Q: The target is shikimate kinase from Sphaerobacteraceae: MRIAVVGVCASGKTTIVRALRQAGYDAYVVAQEHSIIPDLWRRSRPDHVVVLEADLETIRQRRGPAWPEWLYRTQCDRLADARANATVTIDTGALTVDETVRAILAAIESRE

The starting nanobody, numbered sequentially along its chain, is: EVQLVESGGGLVQAGGSLRLSCVASGITLSGSLLAWYRQPPGNERDWVATIFSSRTRYADSVKGRFTVSRDNAKNTLYLQMNSLEPEDTATYYCWDLAYDIWGQGTLVTVSS

In silico complex, binder last:
């Protein structure tokens, strides 16, 4: 079972993938937020795609107050296909790593 | 003071069985994501099994031989190991996702 994780910069993708892998799952990041290809995430043929979200305020806390709104919105737009096909979409701004991983796995379990 | 303590390791003949226990203190195991790992002599830790909610997952090398279970009343995680092989010789560890903690390990030696 292959789990593609996508999201805007600083949404927590690397941290969540590391935790999923340590729990024995085949999880990986796809840099969909940097791609003009709308469905880049499909190329690795994942069984599940997970979208991590965070609001601009959260991103600015992590990247600095000058992080551009236009870049944030561009990255959000690039995630539209993944979001439409996501097993789950999770706002990581309000959740711990544990809570986020548990929500992901609960959503995957409901599909199987 | 969150702790995980493994026990139940020992020397067993090939084809034999052992049940390992991981007792938690300072945390409640119900609802947690928990895993068993093993470290063969001179090697890295390898994932063995994961339990989350009612779901279990196993490494291919142990499928059909090992069973992970949880007793919430005793706050204990179990690993039932059947049809043991010399390749199963390792120090076995439990791991909890929420606190990112490991036990100190229990040694299993399988002789031919």
């Amino acid at each position: 079972m292959r789990i593609a994780v996508v999201g805007v910069c600083a949404s927590g993708k690397t941290t969540i993938v590391r935790a999923l892998r340590q729990a024995g799952y085949d999880a990986y990041v796809v840099a969909q937020e940097h791609s003009i290809i709308p469905d880049l995430w499909r190329r690795s043929r994942p069984d599940h795609v997970v979208v991590l979200e965070a609001d601009l305020e959260t991103i600015r806390q992590r990247r600095g107050p000058a992080w551009p709104e236009w870049l944030y919105r561009t990255q959000c737009d690039r995630l539209a296909d993944a979001r439409a096909n996501a097993t789950v979409t999770i706002d990581t701004g309000a959740l711990t790593v544990d809570e986020t991983v548990r929500a992901i796995l609960a959503a995957i379990e409901s599909r199987e | 003071e969150v702790q995980l303590v493994e026990s139940g390791g020992g020397l067993v003949q090939a084809g034999g069985s052992l049940r390992l226990s991981c007792v938690a203190s300072g945390i409640t195991l119900s609802g947690s994501l928990l895993a068993w790992y093993r470290q063969p002599p001179g090697n890295e830790r390898d994932w063995v099994a994961t339990i989350f909610s009612s779901r279990t997952r196993y490494a291919d090398s142990v499928k059909g031989r090992f069973t992970v279970s949880r007793d919430n009343a005793k706050n204990t995680l179990y690993l039932q190991m059947n049809s043991l092989e010399p390749e199963d010789t390792a120090t076995y560890y439990c791991w909890d996702l929420a606190y990112d903690i490991w036990g100190q390990g229990t040694l299993v030696t399988v002789s031919s």

A: The structures and binding outcomes here are all computer predictions, not measurements.

Q: With F to P at position 52, does the binder become less sticky?

A: Yes, it is predicted to be far less sticky. In CDR2, F52 lies against the target's R102, L105 and E109, and with proline no reliable binding arrangement emerges. Proline probably covers too little of that helix and may also distort the loop.

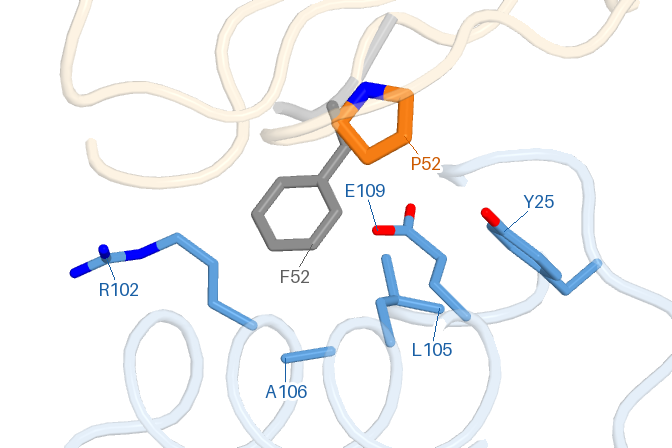
F to P at position 52, with the old side chain gray, the new one orange and target residues, including R102, L105 and E109, blue. Dashes in these pictures mark polar contacts in a single prediction; the text follows the consensus of the predictions, so the two can differ.

Q: Does F to Y at position 52, with D to G at position 100, strengthen the hold?

A: No, predicted binding gets much weaker, with no dependable fit. Tyrosine adds a hydroxyl to the ring beside the target's L105, while glycine removes a CDR3 side chain that grazes the target's Q22. Either could be responsible.

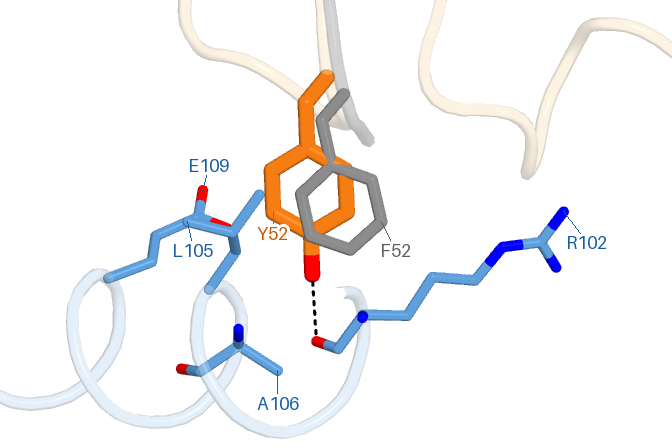
F to Y at position 52, with target residues R102, L105, A106 and E109.

Q: Suppose G to Q at position 31 and R to G at position 55 are present. Is this a poorer binder?

A: Yes, a far poorer one in the prediction, without a clear docking position. G31 in CDR1 only brushes the target's R102, but R55 in CDR2 rests on the target's E109 and forms a salt bridge with its E112. Losing those contacts may matter, though neither change is tested alone.

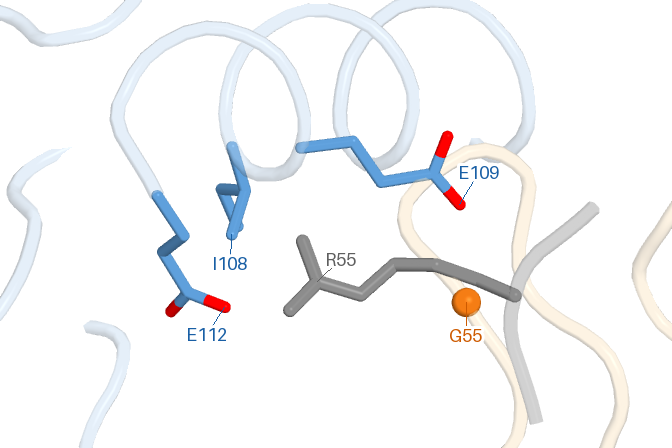
R to G at position 55, overlaid on the earlier pose, with target residues I108, E109 and E112.

Q: Is the binder less sticky with G to E at position 31?

A: No, its predicted stickiness is about equal. Like glycine, glutamate hardly reaches the target's R102, so the opposite charges form no salt bridge. The starting sequence remains the working design.

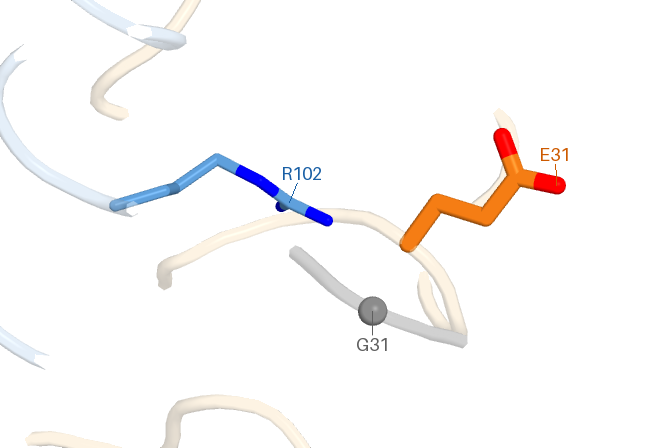
G to E at position 31, with target residue R102.

Q: Does A to K at position 98 tighten the grip?

A: Yes, predicted binding strengthens, and this mutant becomes the working design. Both side chains at this CDR3 position sit against the target's D98. Lysine's positive charge plausibly suits that acidic neighbor, although no salt bridge appears.

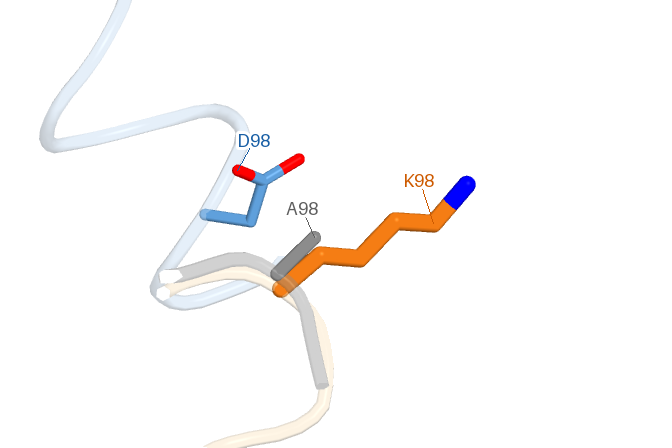
A to K at binder position 98, with the target's D98.

Q: Would L to H at position 33, with D to R at position 100, make a poorer binder?

A: Yes, a much poorer one is expected, and no convincing complex forms. L33 in CDR1 touches the target's A23, a nonpolar contact that histidine may suit badly. The charge reversal beside the target's Q22 could also contribute.

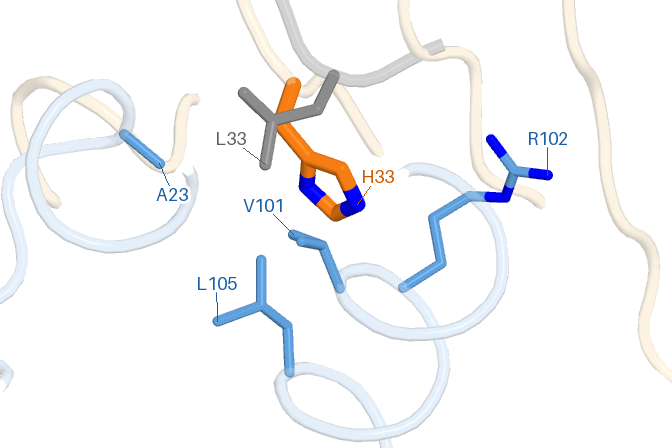
L to H at position 33, with target residues A23, V101, R102 and L105.

Q: With F to W at position 52 and R to Q at position 57, is stickiness lost?

A: Yes, modelled stickiness falls sharply, leaving the binder's placement uncertain. F52 meets the target's R102 and L105, while R57 in CDR2 hydrogen-bonds to the target's G24 backbone and leans on its Y25. Tryptophan may be too bulky, glutamine too short, or both.

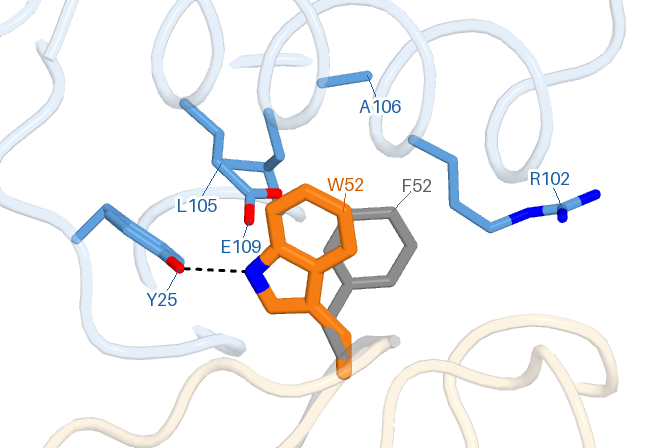
F to W at position 52, with target residues including R102, L105 and A106.

Q: Does L to F at position 33 strengthen binding?

A: No, computed binding is far weaker. Leucine's contact with the target's A23 gives way to no credible fit at all. Since phenylalanine is also nonpolar, this single change suggests a limit on size or shape.

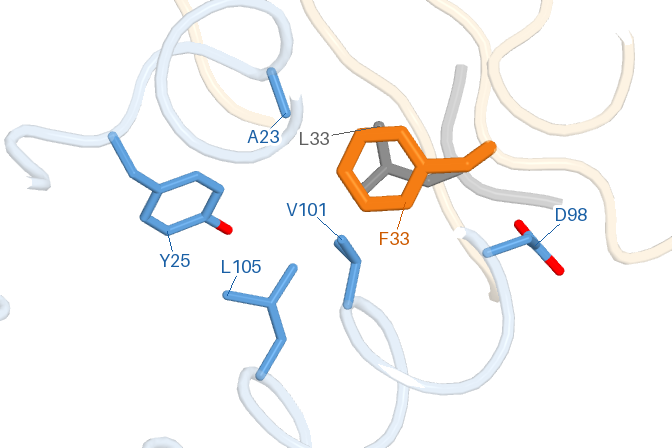
L to F at position 33, with target residues including A23, V101 and L105.

Q: Suppose the mutant has L to D at position 97 and D to F at position 100. Is it poorer?

A: Yes, far poorer by prediction, with no settled orientation. L97 in CDR3 nestles against the target's D98 and V101, so aspartate would replace a nonpolar contact with a negative charge beside another. That is a plausible cause, but phenylalanine near the target's Q22 may share the blame.

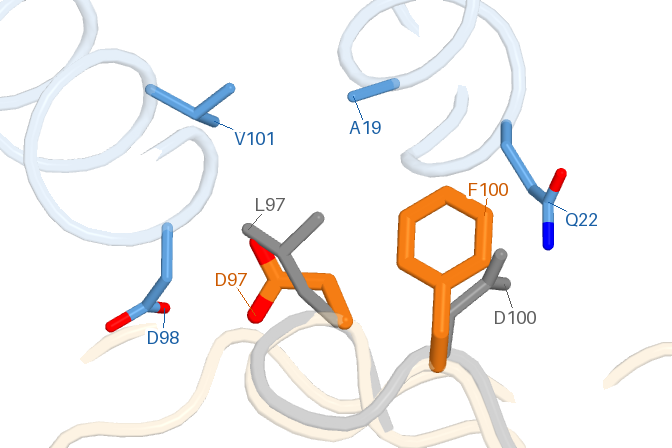
L to D at position 97 and D to F at position 100, overlaid on the earlier pose, with target residues A19, Q22, D98 and V101.

Q: Do L to W at position 33 and K to R at position 98 make it less sticky?

A: Yes, it is predicted to stick far less well and lacks a reliable fit. Arginine keeps the positive charge that lysine holds beside the target's D98, so crowding by tryptophan near the target's A23 seems likelier, echoing phenylalanine there.

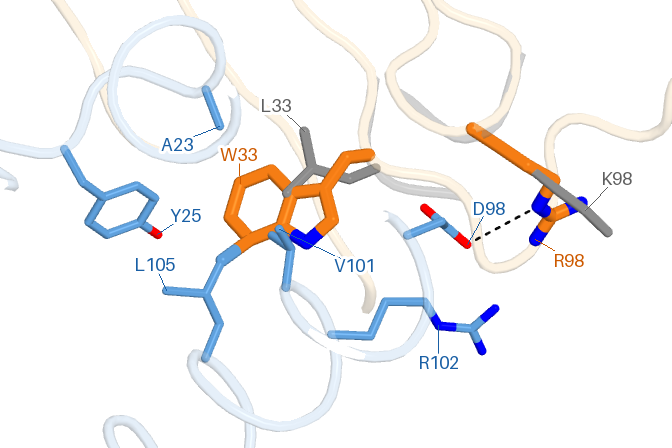
L to W at position 33 and K to R at position 98, with target residues including A23, D98 and V101.

Q: Does S to F at position 54 improve the hold?

A: No, predicted binding stays roughly where it is, and serine is kept. Neither residue at this CDR2 position makes lasting contact with the target, so the ring apparently adds nothing.

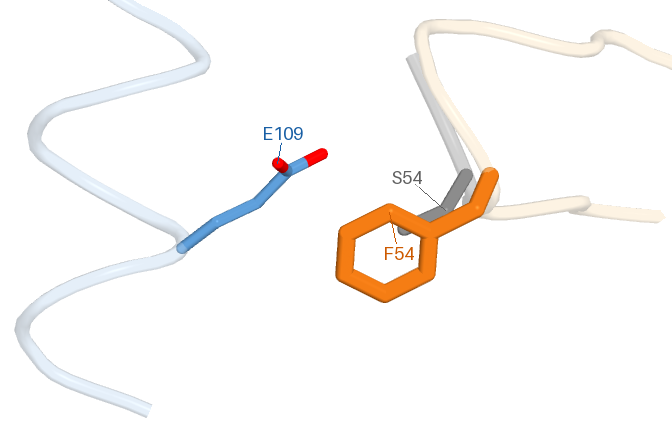
S to F at position 54, with target residue E109.

Q: Would S to L at position 32, with R to S at position 55, give a poorer binder?

A: No, a better one is predicted, and both changes enter the working design. Position 32 in CDR1 has no stable target contact before or after. R55, by now salt-bridged to the target's E109, becomes a serine that hydrogen-bonds to it, and the binder's S54 gains such a bond too. The smaller residue may let the loop settle around E109, though an indirect effect of leucine is possible.

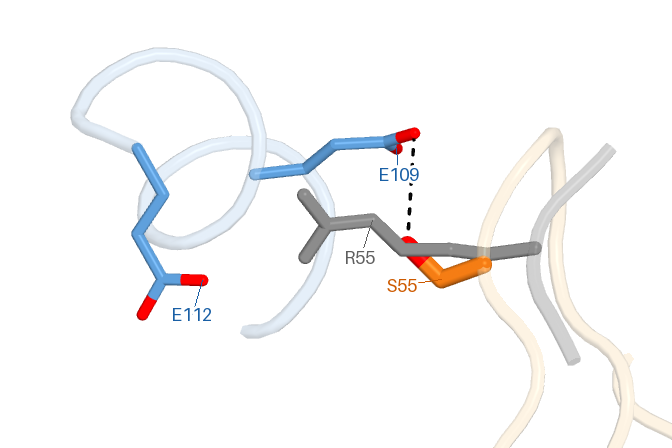
R to S at position 55, with target residues E109 and E112.

Q: With G to K at position 31, does stickiness drop?

A: Yes, predicted stickiness drops. Lysine, like glycine, only skims the target's R102, so the contacts do not explain it. Repulsion between positive charges is possible and fits with glutamate being tolerated.

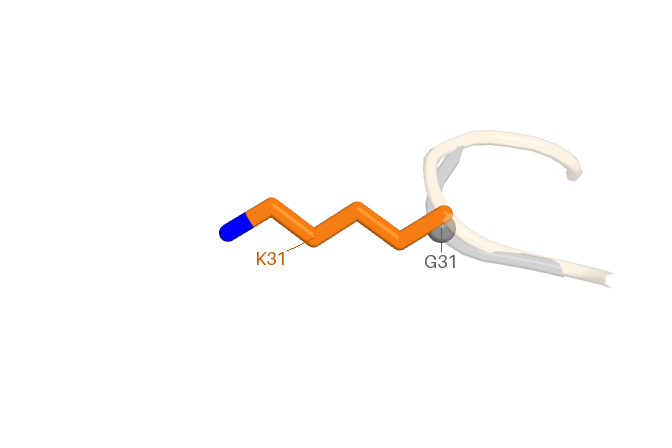
G to K at position 31, with no target residue close enough to draw.

Q: Do G to Y at position 31 and L to K at position 97 strengthen the grip?

A: No, the modelled grip is much weaker, with no trustworthy arrangement. Lysine puts a charge where leucine meets the target's D98 and V101. Both charges have now fared badly here, suggesting a nonpolar preference, but tyrosine near the target's R102 clouds that reading.

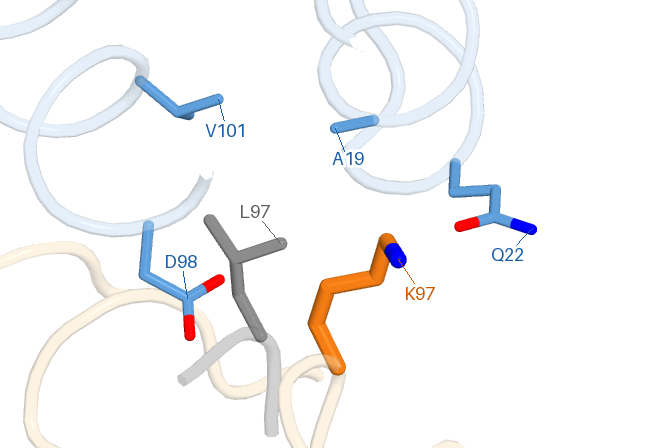
L to K at position 97, with target residues A19, Q22, D98 and V101.

Q: Suppose L to I at position 33 comes with T to G at position 50. Is the binder poorer?

A: Yes, it is expected to be far poorer. L33 loses its contact with the target's A23, and T50 in CDR2 loses its hydrogen bond to that residue's backbone. Neither replacement engages steadily, and the binder shifts, parting S55 from the target's E109 and L97 from the target's D98. Threonine may be an anchor.

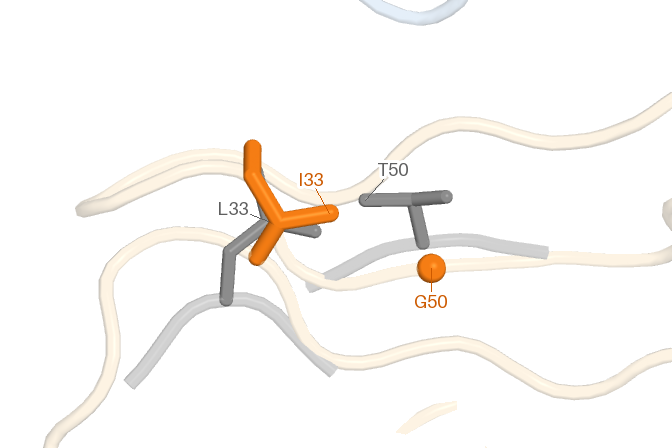
L to I at position 33 and T to G at position 50, with the old binder overlaid on the new pose and no target residue near enough to draw.

Q: Is it less sticky with L to I at position 33 and S to R at position 53?

A: No, it is predicted to be stickier, and the working design takes both changes. Where leucine touches the target's A23, isoleucine meets its V101, R102 and L105. In CDR2, R53 replaces serine's hydrogen bond to the target's E109 with a salt bridge, and in CDR3, L97 gains contact with the target's A19. Neither change earns sole credit, but isoleucine's fit here points to losing T50 as the previous mutant's problem.

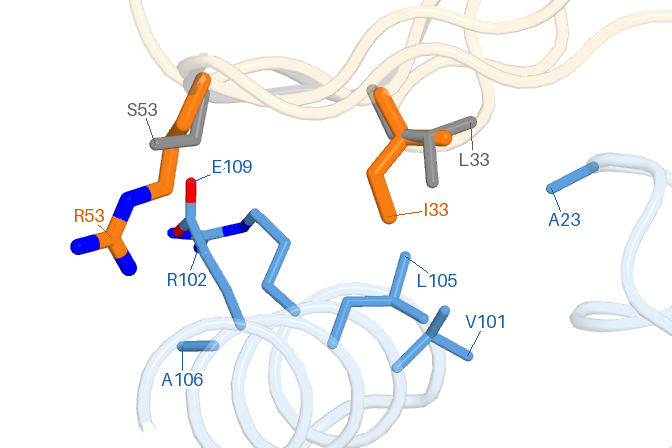
L to I at position 33 and S to R at position 53, with target residues including V101, R102, L105 and E109.

Q: Does S to N at position 54, with L to V at position 97, strengthen binding?

A: No, computed binding weakens greatly. S54 hydrogen-bonds to the target's E109 through both backbone and side chain, whereas asparagine keeps no steady contact. L97 spans the target's A19, D98 and V101, but the shorter valine just grazes D98. Both losses may count.

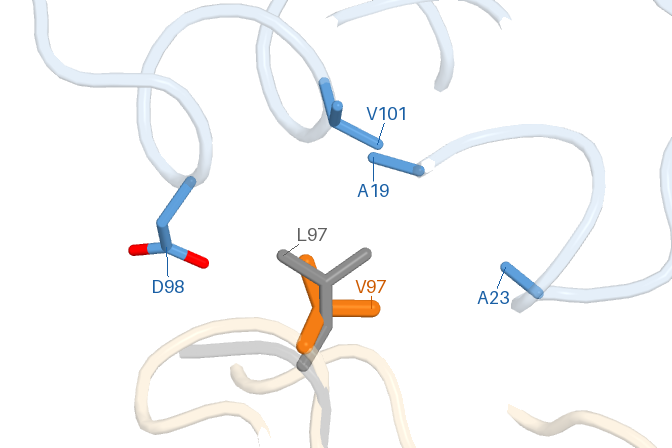
L to V at position 97, with target residues A19, A23, D98 and V101.

Q: Would R to L at position 57 and W to N at position 95 leave a poorer binder?

A: Yes, a far poorer one is predicted, with no well-defined complex. Leucine cannot supply arginine's hydrogen bond to the target's G24 backbone, and asparagine lacks the broad ring that W95 in CDR3 lays on the target's Q22 and A23. Their effects cannot be separated.

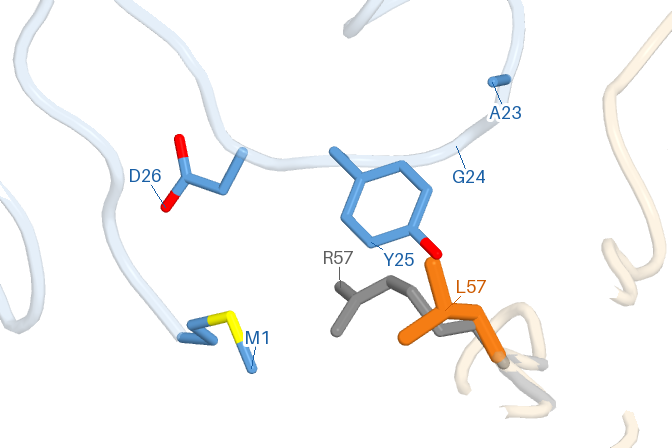
R to L at position 57, overlaid on the earlier pose, with target residues including A23, G24 and Y25.

Q: Which design is best overall?

A: The one carrying S to L at position 32, L to I at position 33, S to R at position 53, R to S at position 55 and A to K at position 98. It has a confidently modelled interface and is predicted to bind far better than the start: EVQLVESGGGLVQAGGSLRLSCVASGITLSGLILAWYRQPPGNERDWVATIFRSSTRYADSVKGRFTVSRDNAKNTLYLQMNSLEPEDTATYYCWDLKYDIWGQGTLVTVSS

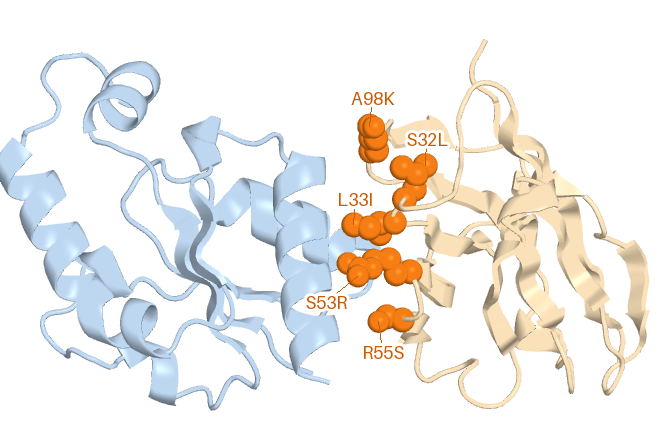
The final complex, with the target pale blue, the binder pale orange and side chains that differ from the start as orange spheres.

Q: What does this target want from a binder?

A: The predictions favor closely fitting nonpolar side chains on the target helix bearing V101, R102 and L105, supplied by the binder's I33, F52 and L97. That helix's acidic residues suit positive or hydrogen-bonding partners: the binder's K98 beside D98, and its R53, S54 and S55 around E109. Along the target's Q22 to G24, the binder's T50, R57 and framework Y37 hydrogen-bond to the backbone, while W95 and framework W47 provide broad aromatic surfaces.

The clearest things to avoid are proline at binder position 52, phenylalanine at 33 and lysine at 31. Less directly, paired changes argue against other rings at 33 or 52, a charged or shorter side chain at 97, and giving up T50, R57, W95 or the hydrogen bonds of S54.